# Shaping a minibinder against a bacterial AAA+ lid domain

A phenylalanine on one of the target's helices marks one end of the site, which continues past a tyrosine and an isoleucine to a pair of glutamines and is flanked by basic residues. The target is a bacterial AAA ATPase AAA+ lid domain-containing protein, and the binder is a helical miniprotein of 88 residues. All structures and binding changes here come from a prediction model's assessment of each variant, not from measurement.

Target sequence: MAPLRDLELMIQSHYPLIAIDEIFFVDLPTAEDRKEIFAVHLRKRKRDPAAFALDRLAASSDGFTGAEIQQAIISGLYTAFSRSVELSTEILLDELTSTKPLSVTRREEIDALRAWARRRAVMAN

Starting binder: GDEDEFDEDDEDMEEYLRDRFDEMMDLLDDMVEFGSEQYPGNPEFKKLKKKYKHLLKKANKGPHSMFEIMLDMQAIMRPLMELMKRNR

On the starting binder's first helix, R20, E23 and M24 gather around target F81, L27 lies against target L77 and Y78, and F34 covers target A67, Q70, Q71 and I74. Binder D26 and D30 form salt bridges with target R45, as binder E33 does with target K44. On and just beyond the third helix, binder M77, M81, M84 and R88 line the target's surface from Y78 to Q71. Each trial mutates the best design so far, called the template.

## 1. G1->S and M24->A

This pair is favored by the calculation and becomes the template. Binder position 1 has no steady target contact either way. In the first helix, the small A24 still touches target F81, and binder L27 now reaches that ring too. Binder M31 gains target I74 and Y78, while D26 loses its salt bridge and F34 leaves target A67. Trimming the methionine may let the helix settle differently, though neither mutation is tested alone.

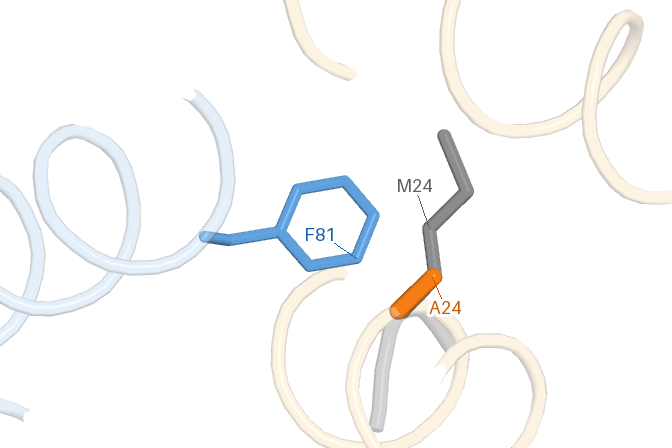
Binder M24->A beside target F81, with the old side chain in gray, the new one in orange and target residues in blue. Only one of the repeated predictions is pictured each time, with dashes for its possible hydrogen bonds; the text follows the consensus of the predictions, so the two can differ.

## 2. M25->V, N60->D and M81->E

Predicted affinity is higher, and all three mutations join the template. Binder positions 25 and 60 make no steady target contact. In the third helix, E81 keeps methionine's packing against target S75 and Y78 and adds a hydrogen bond to S75. Glutamate suits such a spot, with a nonpolar stem and a tip that can accept a bond from a hydroxyl. That plausibly contributes, despite the like charge of nearby target E95 and the loss of binder M31's contacts.

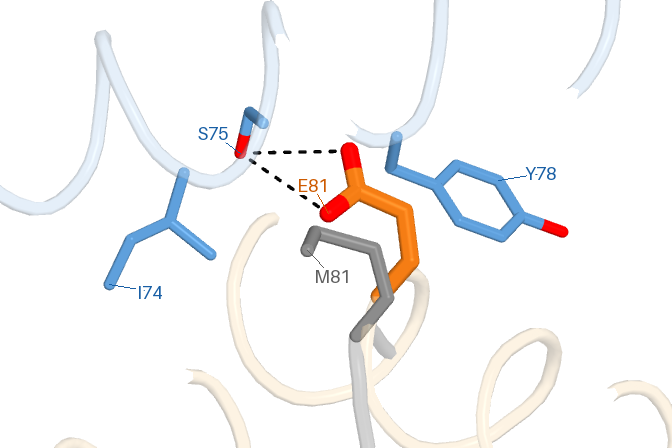
Binder M81->E with target I74, S75 and Y78.

## 3. D2->I and E23->Q

The variant ranks far lower than the template. Binder position 2, in the opening loop, has no steady contact. In the template, binder E23 both leans on target F81 and forms a salt bridge with target R47. Glutamine keeps the packing but lacks the charge, the bridge disappears, and the binder shifts on the target. The charge pair may help fix the pose, although D2->I could share the blame.

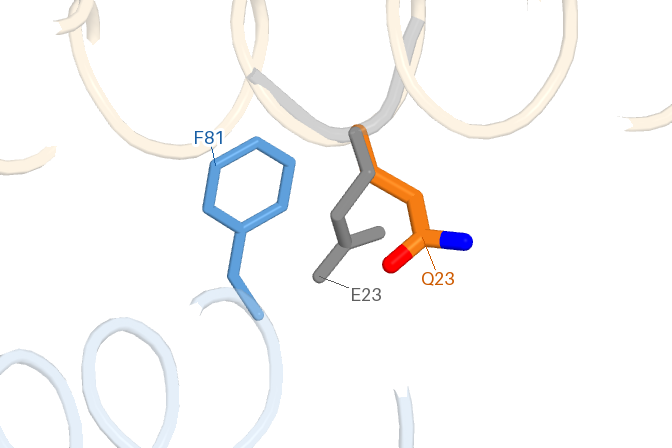
Binder E23->Q near target F81, with the old binder laid onto the new pose.

## 4. D2->I, Y39->F and E68->A

This combination is predicted to bind far worse, and the model cannot place it with confidence. In the template, binder D2 and E68 have no steady target contact, and the loop residue Y39 only grazes target Q71. The mutations remove two negative charges and a hydroxyl, but the contacts do not explain so large a drop.

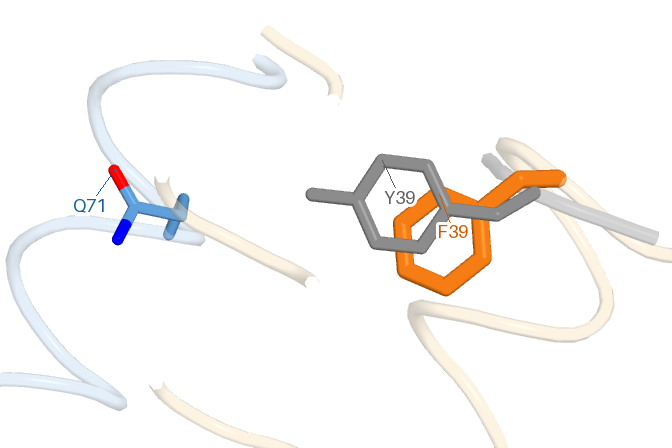
Binder Y39->F beside target Q71.

## 5. E23->Q, D30->N and E81->F

The calculation strongly disfavors these mutations, and no reliable pose emerges. The amides at binder positions 23 and 30 cannot form the template's salt bridges to target R47 and R45. Phenylalanine at binder position 81 is bulky and cannot hydrogen-bond to target S75. Losing polar anchors on both helices could account for the result, but their shares cannot be separated.

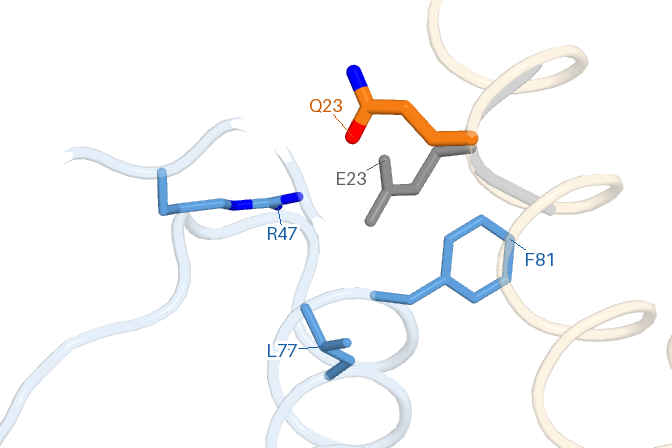
Binder E23->Q with target R47, L77 and F81, the variant laid onto the template's pose.

## 6. D2->I and Q74->I

The pair underperforms the template in silico. Binder position 74, in the third helix, packs against target F81 as either glutamine or isoleucine, so the more hydrophobic side chain gains no new partner. Binder position 2 again has no steady contact. The contacts leave the decline unexplained, and either mutation could be responsible.

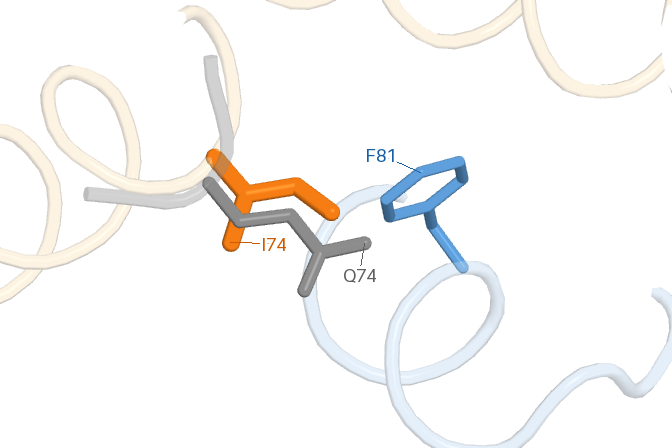
Binder Q74->I next to target F81.

## 7. L27->M, F34->Y and Y39->F

Predicted affinity is much lower. Methionine at binder position 27 keeps target L77 and Y78 but trades F81 for I74. Binder Y34 stays on target Q70 and Q71 yet loses I74, and F39 gives up the faint touch on Q71. Binder R88 picks up target T99. Leucine and phenylalanine may simply fit the nonpolar patch better than a flexible methionine and a ring tipped with a hydroxyl.

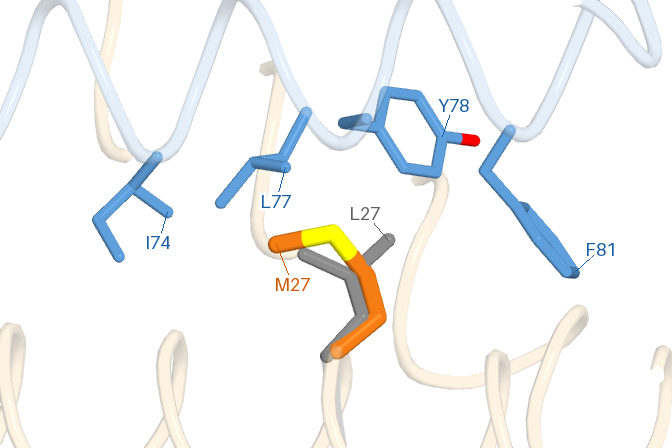
Binder L27->M among target I74, L77, Y78 and F81.

## 8. D2->I and R78->A

This variant ranks lower. Binder position 78, in the third helix, only brushes target Y78 before and after, and binder R88 gains packing on target T99, so the contacts offer no clear cause. The variants carrying D2->I in trials 3, 4 and 6 also fall behind, which makes that mutation suspect even without a steady target contact, but none isolates it.

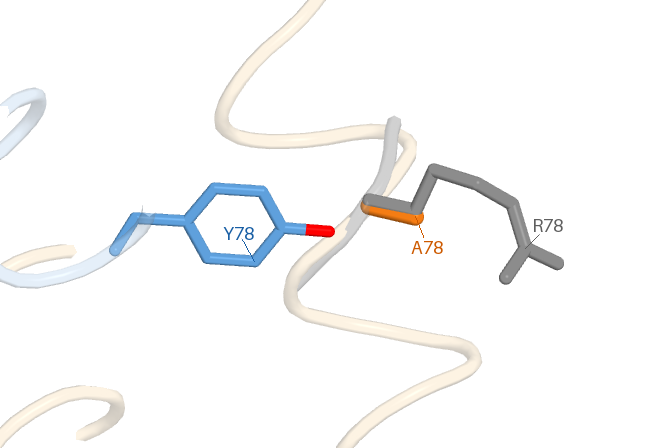
Binder R78->A beside target Y78.

## 9. R20->I, D30->W and R78->Y

The set is predicted to bind far worse, with no dependable placement on the target. In the template, binder R20 lies on target F81 and hydrogen-bonds to its backbone, a bond isoleucine's side chain cannot make. Tryptophan at binder position 30 replaces the charge partner of target R45 with a large neutral ring. Binder R78 has little contact to lose, so the first-helix mutations are the likelier causes.

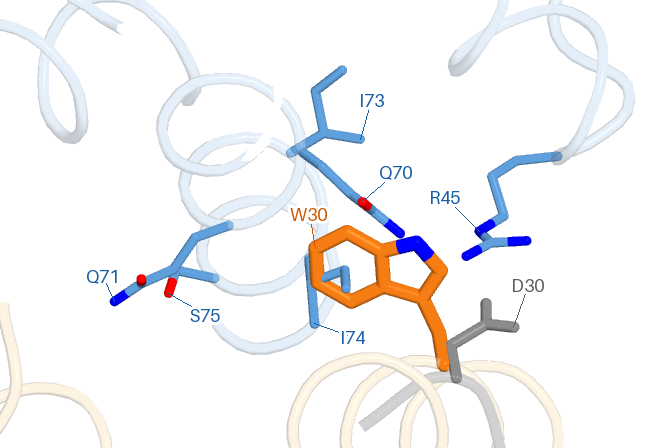
Binder D30->W with target R45, Q70, Q71, I73, I74 and S75, the variant laid onto the template's pose.

## 10. D30->A and E81->M

These mutations are disfavored by the calculation. Binder A30 touches target R45 and I74 but forms no salt bridge, and binder M81 packs on target S75 and Y78 without the hydrogen bond. Elsewhere, binder D26 pairs with target K46, and binder M31 regains target I74 and Y78. The new contacts apparently do not make up for the polar ones removed.

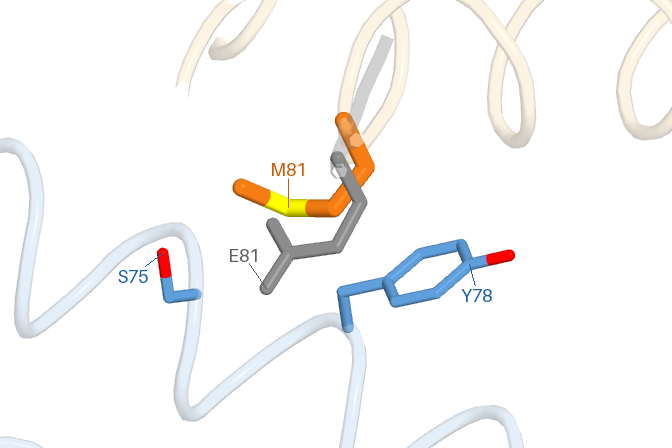
Binder E81->M with target S75 and Y78.

## 11. L27->I, F34->L and R88->Y

The variant underperforms in silico. Binder I27 keeps all of leucine's partners, while the smaller L34 holds target Q71 and I74 but loses Q70. At the binder's tail, Y88 packs on target Q71 and T99, which arginine only skims. Binder M31 gains target Y78, and packing on target S75 passes from binder E81 to M84. Reduced coverage at position 34 may matter, though branching at position 27 or the new tail could too.

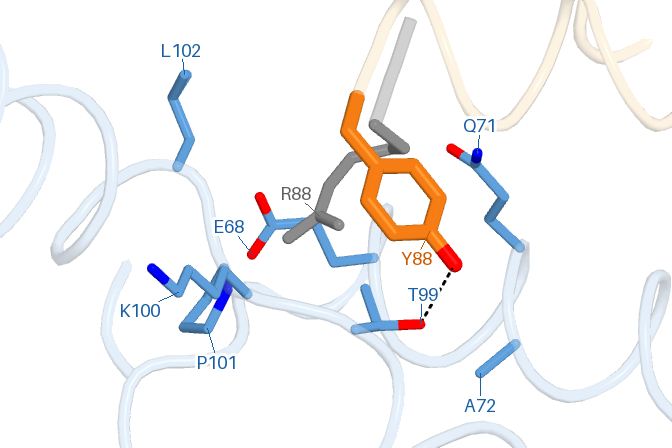
Binder R88->Y with target E68, Q71, T99 and L102 among the residues drawn.

## 12. A24->M, A59->I and M66->R

Predicted affinity falls sharply. The restored binder M24 packs on target F81, as alanine does, but binder Q74 loses that ring. Binder M31 and R88 gain target Y78 and T99, respectively. Together with trial 1, this suggests that a long side chain at position 24 crowds its neighbors. Binder positions 59 and 66 have no steady target contact, though their mutations could disturb the binder's own fold.

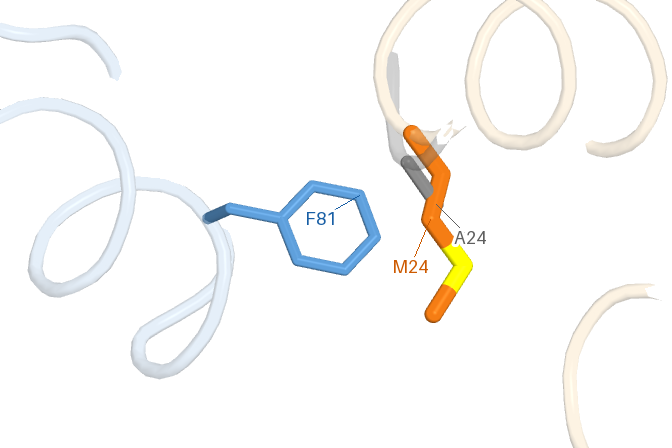
Binder A24->M beside target F81.

## 13. E14->V, K49->Y and E81->M

This design is predicted to bind worse than the template. Binder positions 14 and 49, in the first and second helices, make no steady target contact. Binder M81 packs on target I74 as well as S75 and Y78, but cannot keep glutamate's hydrogen bond. Trials 2 and 10 point the same way, toward glutamate over methionine here, although each comparison includes other mutations.

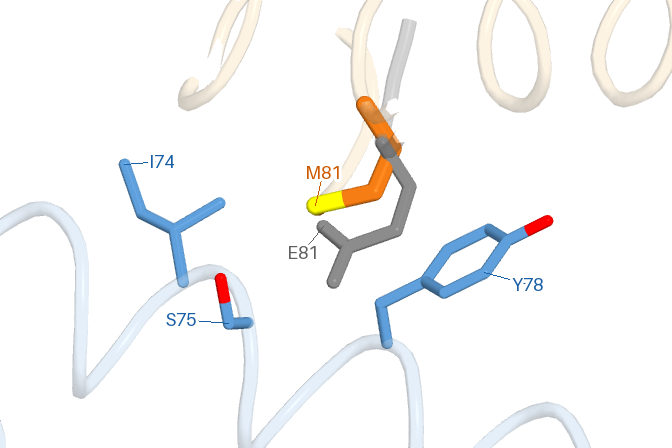
Binder E81->M with target I74, S75 and Y78.

## 14. R78->V, E81->G and M84->I

These third-helix mutations rank far lower. Binder V78 remains marginal, and G81, with no side chain, loses target S75 and scarcely reaches Y78. Binder I84 keeps its backbone hydrogen bond to target Q71 but no longer packs on Q71 or I74. Binder Q74 and M77 also lose target F81 and Y78, respectively.

New contacts from binder M31 to target Y78 and from binder K85 to target T79 do not rescue the design. Glycine and beta-branched residues are less suited to helices, so the helix may be weakened as well as poorly packed.

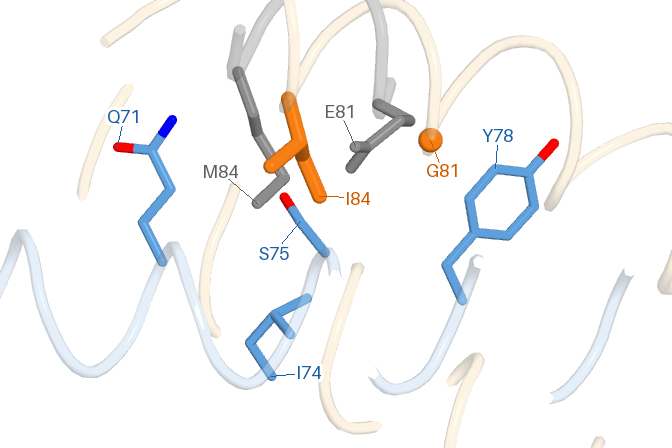
Binder M84->I and E81->G with target Q71, I74, S75 and Y78.

## 15. L27->E and E81->S

The pair is heavily disfavored by the calculation, and its pose is uncertain. In the template, binder L27 nestles against target L77, Y78 and F81, where a charged glutamate would probably pay a high price for shedding water. Serine at binder position 81 is polar but likely too short to reproduce glutamate's contacts with target S75 and Y78.

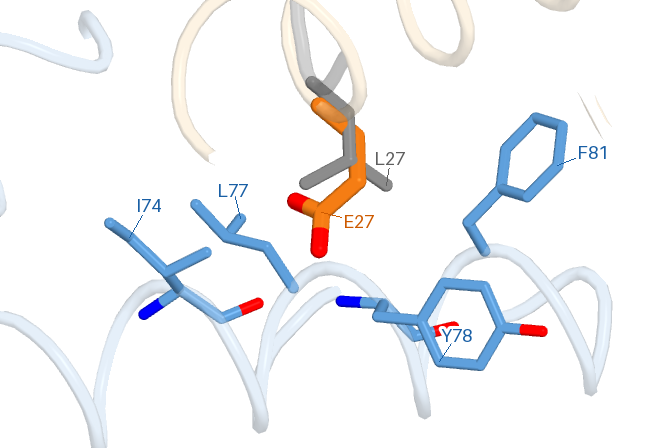
Binder L27->E among target I74, L77, Y78 and F81, the variant laid onto the template's pose.

## 16. L27->Q, D30->N and F34->Y

This variant falls far behind the template in silico and has no convincing pose. The mutations run along one face of the binder's first helix. Glutamine brings a polar amide to the nonpolar patch around target L77, asparagine removes the charge facing target R45, and tyrosine adds a hydroxyl near target Q70 and I74. Any or all could contribute.

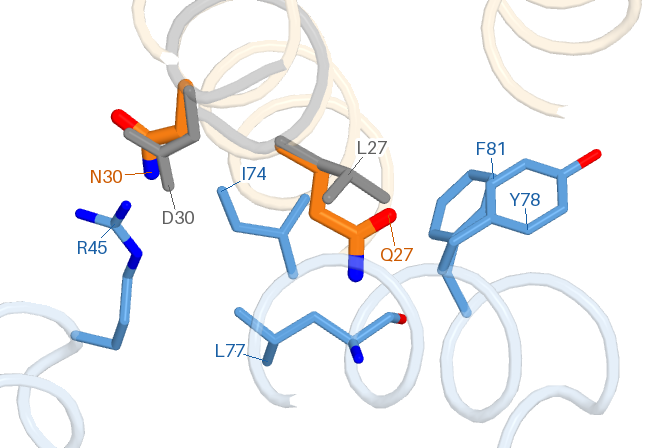
Binder L27->Q and D30->N with target R45, I74, L77, Y78 and F81, the variant laid onto the template's pose.

## 17. R20->M, F34->Y and M77->R

Predicted affinity is far lower, and the model again finds no trustworthy arrangement. Methionine at binder position 20 cannot donate arginine's hydrogen bond to the backbone of target F81. Arginine at binder position 77 brings a charge where methionine rests against target Y78 and F81. F34->Y accompanies a large drop here, as in trials 7 and 16, but is never tested alone.

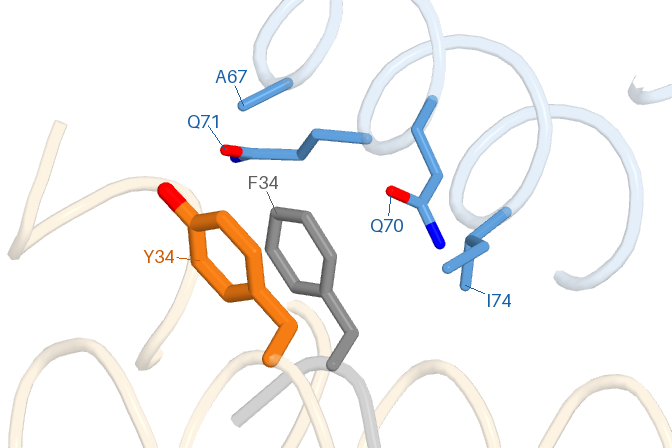
Binder F34->Y with target A67, Q70, Q71 and I74, the variant laid onto the template's pose.

## The best design and what the target wants

The best design is the template from trial 2, carrying G1->S, M24->A, M25->V, N60->D and M81->E. It ranks far higher than the start, and its interface is predicted with confidence.

Final binder: SDEDEFDEDDEDMEEYLRDRFDEAVDLLDDMVEFGSEQYPGNPEFKKLKKKYKHLLKKADKGPHSMFEIMLDMQAIMRPLEELMKRNR

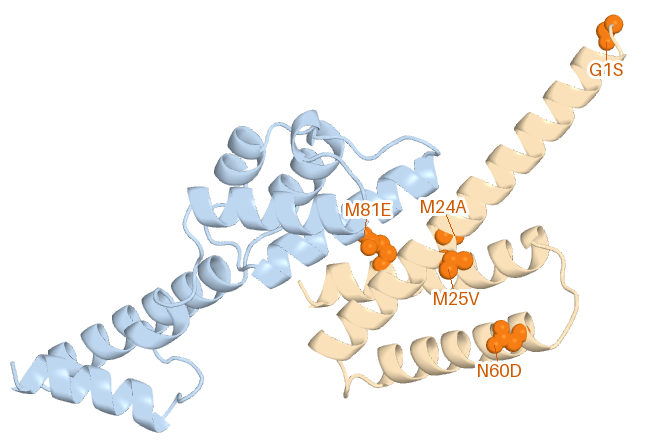
The whole final complex, with the target in pale blue, the binder in pale orange and side chains that differ from the start as orange spheres.

Every trial combines mutations, so preferences at single positions are inferences. The predictions favor a close nonpolar fit along target I74, L77, Y78 and F81. The binder supplies it with leucine at 27, phenylalanine at 34 and methionines at 77 and 84. A small alanine at 24 appears to leave room around target F81, which binder M70 and Q74 also touch.

Around that core, the predictions favor specific polar partners: binder R20 for the backbone of target F81, acidic E23 and D30 for target R47 and R45, and binder E81 for the hydroxyl of target S75. Binder K85 also pairs with target E95 in the final model.

The calculations argue against polar or charged residues at binder position 27, arginine at 77, tyrosine at 34, neutral replacements at 23 and 30, and very small or aromatic residues at 81. They also caution against trading a salt bridge or hydrogen bond for extra hydrophobic contact, and against assuming that positions away from the interface can change freely.